Nanobody designs against a Bacteroidota response regulator

Target, a response regulator from Bacteroidota (possibly one domain of it): MLKVLIVDDDNDLLEMVSLILQTHGMEVLSLNDHTDFFTALSNYKPDLVVLDIYLNDADGRELCRQLKKTEEFSGTPVLLYSAGHISPSSIEDCQANDFLQKPFNISVLLNRIHQQVPQPG

Starting nanobody, numbered sequentially along the chain: QVQLVESGGGLVQAGGSLRLSCAASGSNFSTLIMGWYRQAPGKQREVVATSSRSGYTMYADSVKGRFTISRDNDKNTVDLQMNNLKPEDTADYYCRADLFRRGRPIPGYWGQGTQVTVSS

Co-folded model of the target and the binder:
């Protein structure tokens, strides 16, 4: 069962996305701020991270950069998303694996998550 | 324990409308995330529409603009108004309630379903 960590300060979006992923056979942990992000990575050990760029006192791109520089977590795919205009170079600079513009279709989110999951062979 | 009872299904002509209703009991309704799902013969169950505890809604792309989910915390109901129905909307429709605790969805509760058939 895929384990997904979602971080977004929008509680409504967290609830809806978490429910959708769960009904599609995934285990989900959600955080509504960045405070426990690295603790959650260590304890939950997610297969993939879905991470909002604009968090209250943090930038998801910086969190992604820190995650990718940490040997324990650097292999974990990170899918960033945002409602704002985000330059492609800033996504590349933080080494995120993919980016989704809000609003997004349920089917697009599911497809992008499955594209990041390592397949046997 | 939550119990969900769906109603309002039936046979309708393409282009017509139906209103489904789901009555919930056994828990504080305002703490539930409510949704409508459907399953066509030979297909996997799919999300149709959801309502967060605060009333934020999301829709499947195939029904957006045609279906409207609404909740009534006083009556403990969640309804699905289905307009401009198409034959591909034919399915069993299920109400679902979920809890959300400590950043996690808790396994949900399903209703028994109500059949919607849209004839061309």
């Amino acid at each position: 069962m895929l384990k997904v960590l979602i971080v977004d300060d929008d509680n409504d979006l967290l609830e809806m996305v978490s429910l959708i992923l769960q009904t599609h056979g995934m285990e989900v942990l959600s955080l509504n701020d960045h405070t426990d992000f690295f603790t959650a990575l260590s304890n939950y050990k997610p297969d993939l991270v879905v991470l909002d760029i604009y968090l209250n006192d943090a930038d998801g791109r910086e969190l992604c950069r820190q995650l990718k520089k940490t040997e324990e977590f650097s292999g974990t795919p990170v899918l960033l998303y945002s409602a704002g205009h985000i330059s492609p170079s800033s996504i590349e600079d933080c080494q995120a694996n993919d980016f989704l513009q809000k609003p997004f279709n349920i089917s697009v989110l599911l497809n992008r998550i499955h594209q990041q999951v390592p397949q046997p062979g | 324990q939550v119990q969900l009872v769906e109603s309002g299904g039936g046979l309708v002509q393409a282009g017509g409308s139906l209103r489904l209703s789901c009555a919930a009991s056994g828990s504080n309704f305002s703490t539930l995330i409510m949704g409508w799902y459907r399953q066509a013969p030979g297909k996997q169950r799919e999300v149709v529409a959801t309502s967060s505890r605060s009333g934020y809604t999301m829709y499947a792309d195939s029904v957006k603009g045609r279906f409207t989910i609404s909740r009534d915390n006083d009556k403990n109901t969640v309804d699905l108004q289905m307009n401009n129905l198409k034959p591909e909307d034919t399915a069993d429709y299920y109400c679902r309630a979920d809890l959300f605790r400590r950043g996690r969805p808790i396994p949900g509760y399903w209703g028994q379903g109500t059949q919607v058939t849209v004839s061309s």

All structures and binding effects described here were computed, not measured.

1. The candidate was G103->L, in CDR3, where the glycine backbone hydrogen-bonded to the target's strand residue S30. As a variant of the incumbent, the starting design, it was predicted to be a far weaker binder. It could not be placed reliably on the target. Glycine allows backbone angles that leucine resists, and this version of the loop may have needed them.

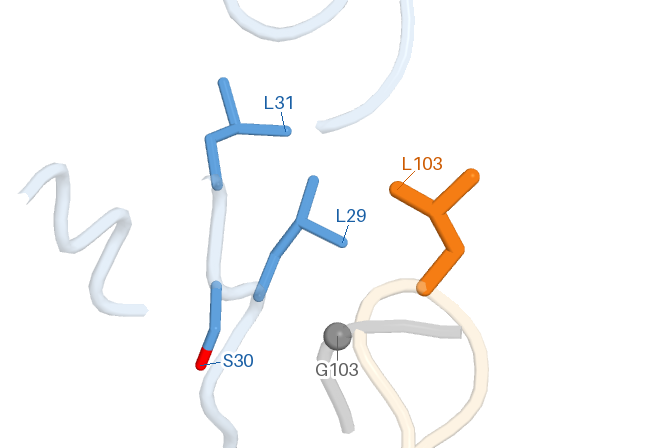
G103->L (old side chain gray, new one orange) with target residues L29, S30 and L31 (blue). Each close-up shows one of several predicted models, with close polar atoms joined by dashes; a bond that most other predictions lack is treated as absent in the text.

2. The candidate was I33->R + R96->Y + F100->Y + P107->D. In CDR1, I33 rested on the target's E15. In CDR3, R96 grazed target Q22 and T23, F100 lay against E15 and S18, and P107 had no lasting contact. The entry was a predicted regression from the incumbent. No dependable pose emerged, so the loss could not be traced to one swap.

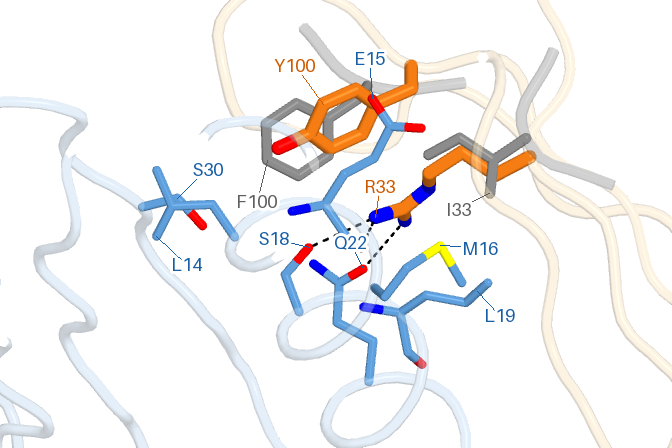
I33->R and F100->Y with target residues including E15, S18 and L19.

3. The candidate was Y59->M + F100->R + P105->S + I106->A. Y59, in CDR2, brushed the target's I106, while the binder's own I106 had no steady partner. F100 met target E15 and S18, and P105 lay on S18 and Q22, with a backbone hydrogen bond to Q22. The variant's modelled grip loosened greatly. Its position was uncertain, but trading two rings for polar side chains may have weakened CDR3's packing on the target helix.

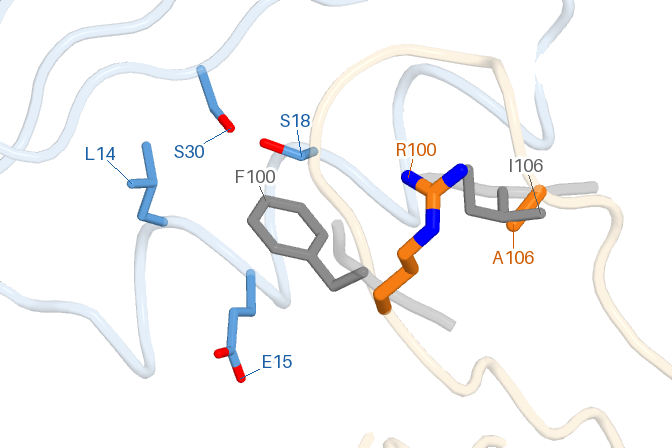
F100->R and the binder's I106->A with target L14, E15, S18 and S30.

4. The candidate was P105->K, replacing the proline that sat against target S18 and Q22. Adding it was expected to make binding much weaker. No clear binding mode was found. Proline restrains the backbone, and the starting CDR3 may have relied on that stiffness as well as on the ring's contacts.

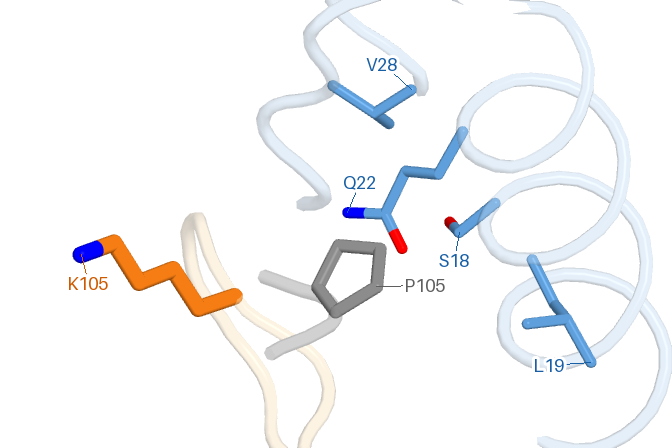
P105->K with target S18, L19, Q22 and V28.

5. The candidate was I33->Y + Y59->G + D98->N + G103->M. I33 touched target E15, Y59 skimmed target I106, D98 in CDR3 lay on L19, and G103 bonded to S30. With these swaps included, the binder was predicted to underperform the incumbent badly. The pose was unresolved. Losing G103 may have contributed, as in candidate 1, though its effect was not separable here.

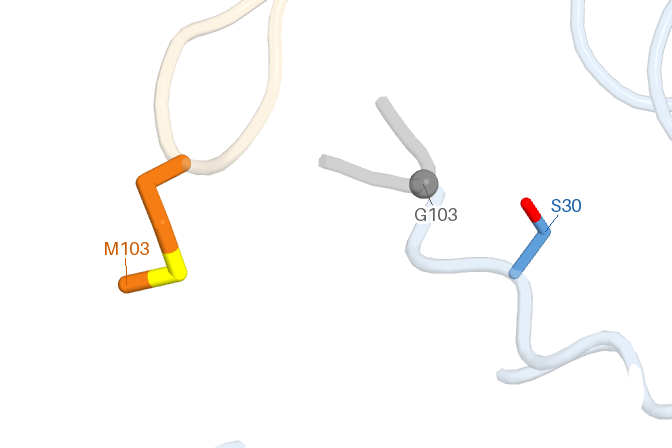
G103->M with target S30, the variant laid onto the earlier design's pose.

6. The candidate was I33->L + R53->H + F100->L + R102->M. I33, F100 and the CDR2 residue R53 all met the target's E15, R53 through a salt bridge. F100 also reached S18, and R102 in CDR3 had no regular contact. It was flagged as probably far looser than the incumbent. No trustworthy pose resulted. Mostly uncharged histidine would be a poor stand-in for the arginine, and altering several neighbours of E15 at once may have compounded that.

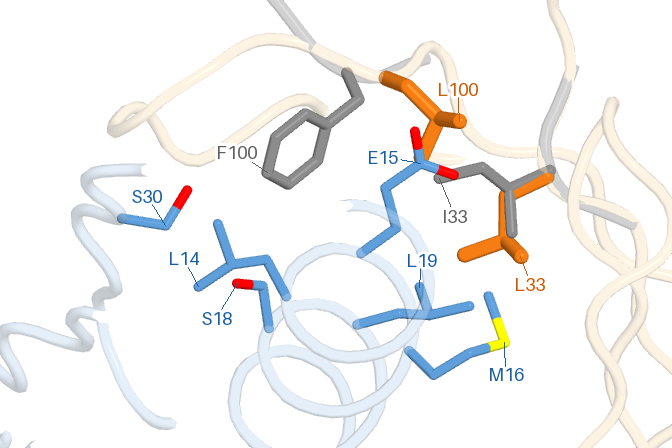
F100->L and I33->L with target residues including E15, S18 and L19, the variant laid onto the earlier design's pose.

7. The candidate was R102->N + G103->L + P105->R + P107->D, all in CDR3. G103 bonded to target S30 and P105 met S18 and Q22, while R102 and P107 made no stable contact. As a variant of the incumbent, it was predicted to be a far stronger binder, and all four swaps were carried forward.

L103 settled against target N11, L14, E15, S30, L31 and N32, between helix and strand, and R105 lay on L19. N102 and D107 stayed clear. R53 gained a salt bridge to target D12, and both R53 and S54 gained backbone hydrogen bonds to it. Binder Y37, T50 and D61 lost their packing on target T23, M16 and N105, respectively. Since G103->L alone had fared badly, the accompanying swaps probably reshaped the loop so that leucine could fit. The gain belonged to the combination.

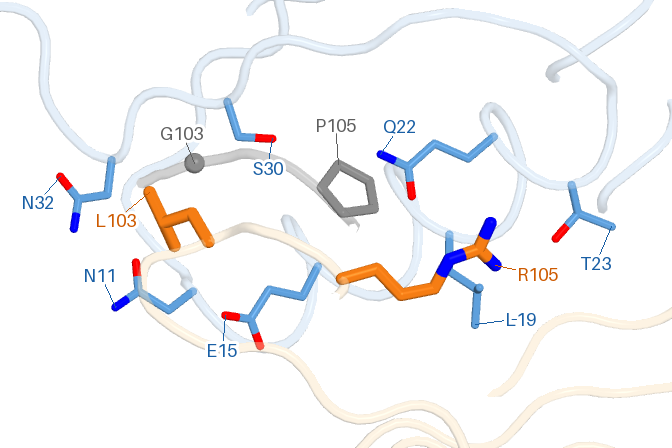
G103->L and P105->R with target residues including N11, E15, L19, S30 and N32.

8. The candidate was T50->R + Y56->M + T57->V + L103->G. In CDR2, T50 lightly touched target M16 and I20, T57 grazed M16, and Y56 hydrogen-bonded to D10 while covering D10, D12, L13 and M16. L103 occupied the patch around target L14. The entry was a large predicted regression from the new incumbent. It had no reliable pose. Removing two broadly packed side chains was a plausible cause, as was crowding arginine against a hydrophobic surface.

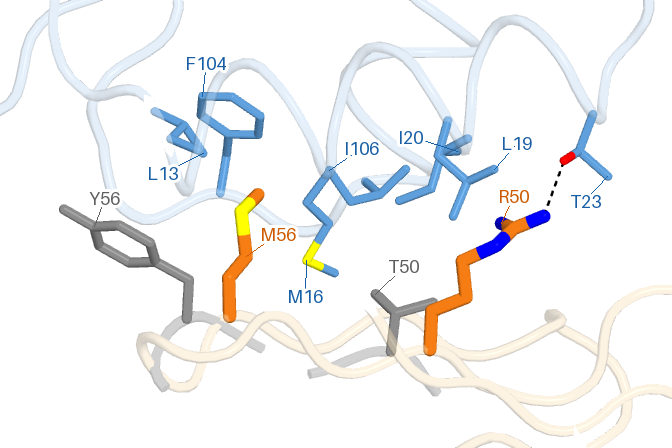
Y56->M and T50->R with target residues including L13, M16, L19 and I20.

9. The candidate was S54->L, in CDR2, where serine hydrogen-bonded to the target's D12 through both side chain and backbone. The variant's predicted grip tightened, and it became the incumbent. L54 kept the backbone bond and leaned on D12 in place of the hydroxyl bond. An exposed hydrogen bond competes with water, so the added packing may have been worth more.

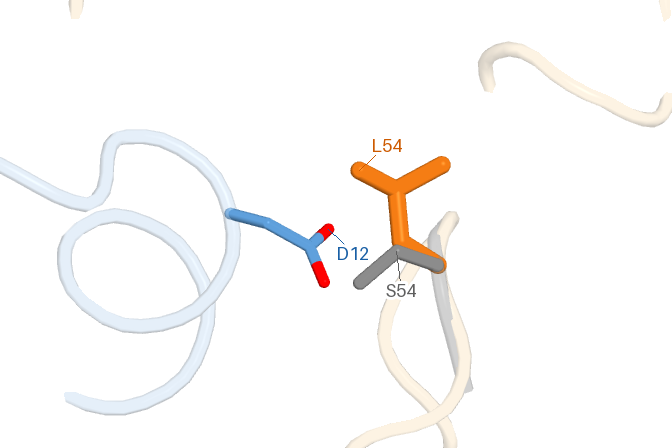
S54->L with target D12.

10. The candidate was S51->I + T57->Y + Y59->W + F100->H. The CDR2 residues S51 and T57 only skirted target M16, Y59 shared a backbone hydrogen bond with target I106, and F100 now lay on E15 and L19. Adding these swaps was expected to make binding weaker.

I51 and Y57 remained marginal. W59 kept the backbone bond and reached target N105, while H100 held E15 but lost L19. Binder I33 gained packing on M16 and R53 on D12, but Y56 came off D12. The smaller, more polar histidine may have suited L19 poorly, although no candidate tested it alone.

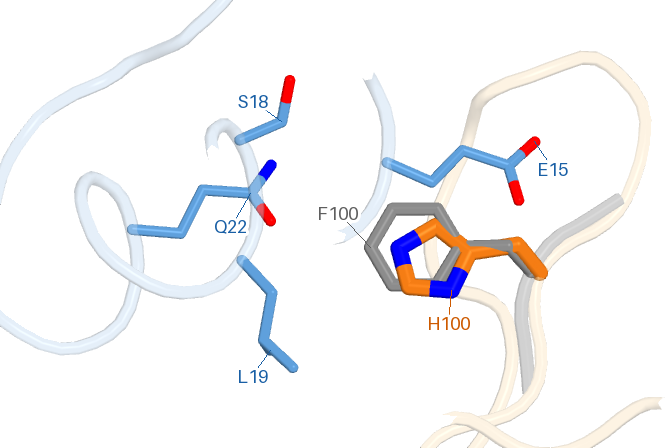
F100->H with target E15, S18, L19 and Q22.

11. The candidate was Y56->P, replacing the tyrosine that bonded to target D10 and spanned D10, D12, L13 and M16. With proline included, the binder was predicted to fall far short of the incumbent. P56 merely brushed M16, and binder I33 lost target L19, though M58 picked up I20. Tyrosine apparently suited this mixed surface, offering a ring to the hydrophobic residues and a hydroxyl to the acid. Proline had neither the reach nor the donor, and may also have bent CDR2.

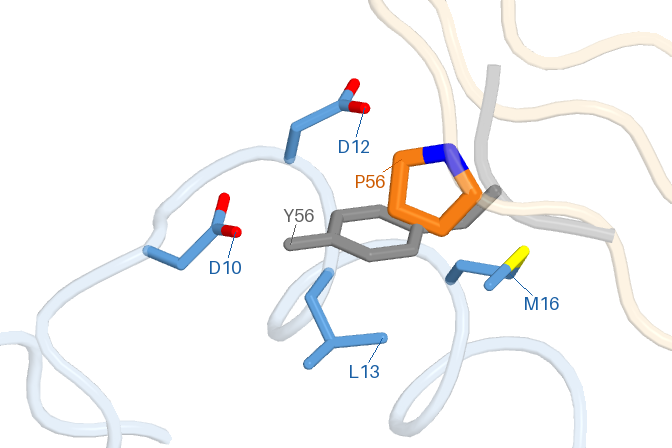
Y56->P with target D10, D12, L13 and M16.

12. The candidate was G55->I + Y56->D + L103->V + R104->Y. G55 in CDR2 grazed target D12, Y56 covered the stretch from D10 to M16, L103 met N11, L14, S30, L31 and N32, and R104 in CDR3 had no persistent partner. It was flagged as probably much looser than the incumbent. No pose could be trusted. Aspartate at 56 would face two target acids, and valine has less reach than leucine, so either could have hurt.

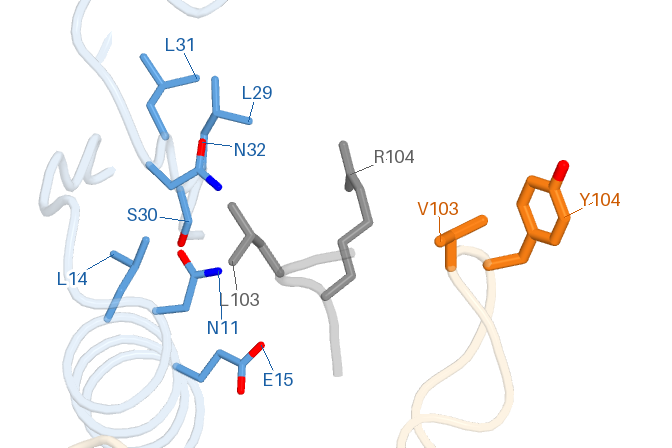
L103->V and R104->Y with target residues including N11, L14, S30 and N32, the variant laid onto the earlier design's pose.

13. The candidate was Y56->K + F100->N + L103->I + R104->N. Y56 lay over target D10, D12, L13 and M16, F100 over E15 and L19, and L103 around L14, while R104 was unengaged. As a variant of the incumbent, it was predicted to be a far weaker binder. Its placement was undetermined. Any attraction between lysine and the target's acids seemingly did not offset losing two aromatic rings and changing the branching at 103.

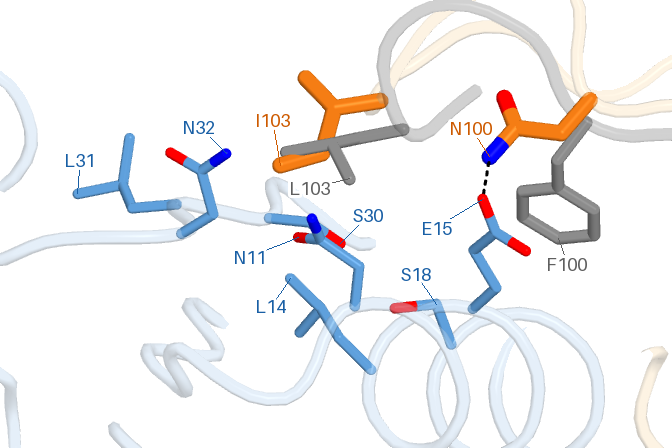
L103->I and F100->N with target residues including N11, L14, E15, S18 and S30.

14. The candidate was L54->R, where leucine rested on target D12 and bonded to it through the backbone. The entry showed essentially no predicted change from the incumbent, which stayed. R54 made the same contacts and formed no salt bridge. Alongside the serine result, this suggested that the position rewarded enough aliphatic length to cover D12, with little regard to charge.

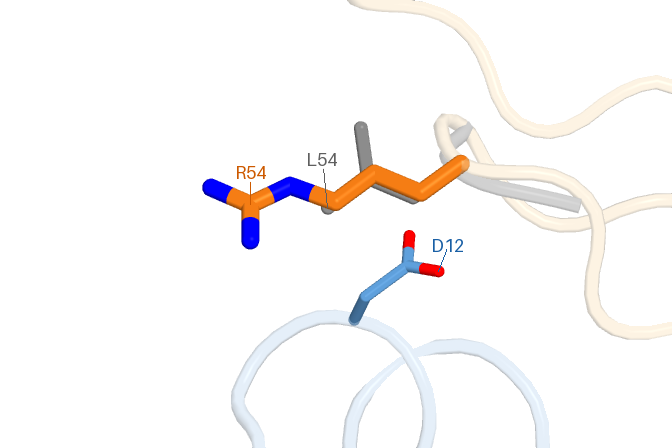
L54->R with target D12.

15. The candidate was M58->V, in CDR2, where methionine bridged the target's M16 to its F104, N105 and I106. The variant's computed grip loosened. V58 touched target M16, I20 and I106 but no longer F104 or N105. The binder's framework residue V47 also lost target I106, R53 lost its salt bridge to D12, and Y56 came off M16. Short, branched valine probably could not span this hydrophobic gap, which let its neighbours shift.

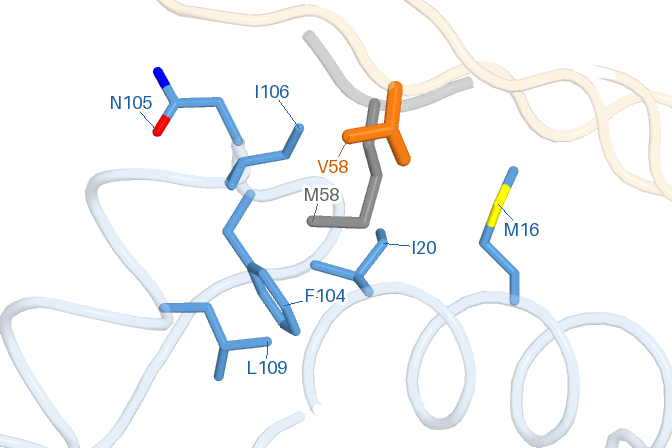
M58->V with target M16, I20, F104, N105, I106 and L109.

16. The candidate was R105->G, removing the CDR3 side chain that lay on target L19. Adding it was expected to make binding far weaker. The variant had no well-defined pose. Arginine's aliphatic stem may have been a useful cover for L19, or glycine may have left the loop too flexible. That one lost contact did not clearly explain so large a drop.

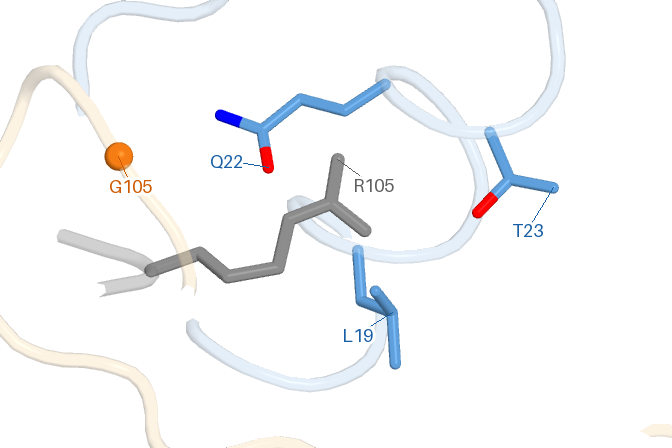
R105->G with target L19, Q22 and T23, the variant laid onto the earlier design's pose.

The best design was candidate 9, carrying S54->L + R102->N + G103->L + P105->R + P107->D. It was predicted to bind far better than the start, with a confidently modelled interface.

Final sequence: QVQLVESGGGLVQAGGSLRLSCAASGSNFSTLIMGWYRQAPGKQREVVATSSRLGYTMYADSVKGRFTISRDNDKNTVDLQMNNLKPEDTADYYCRADLFRNLRRIDGYWGQGTQVTVSS

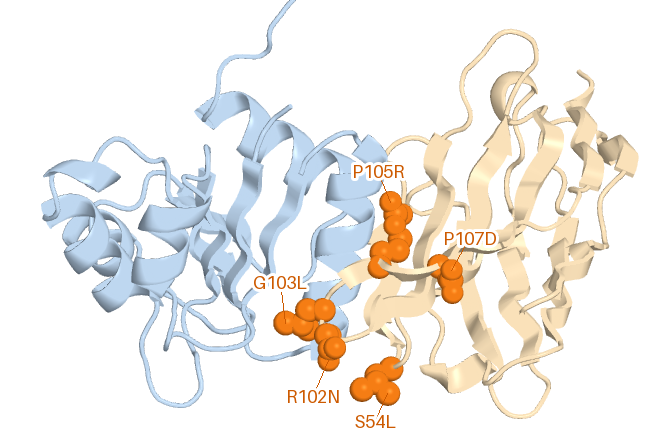
The final complex, with the target pale blue, the binder pale orange and side chains that differ from the start as orange spheres.

The predictions favored a binder that covered the target helix from N11 to L19 and held the surfaces on both sides. At the acidic end, they favored tyrosine at binder position 56 for target D10, L13 and M16, with S52 bonding to D12 and R53 pairing with D12 and E15. Position 54 did equally well with leucine or arginine. Position 58 preferred long, flexible methionine to valine for reaching from target M16 to F104, N105 and I106. Binder V47, Y59, D61 and K64 added contacts along target N105 to S107.

On the other side, the predictions favored leucine at binder position 103, between target L14 and the S30 strand, but only in the remodelled CDR3 with N102, R105 and D107. Binder I33, F100 and R105 supplied nonpolar surface to target L19, though changes at 33 and 100 were never tested alone. The predictions argued against replacing Y56, shortening M58, stripping R105 to glycine, or putting G103->L or P105->K singly into the starting loop.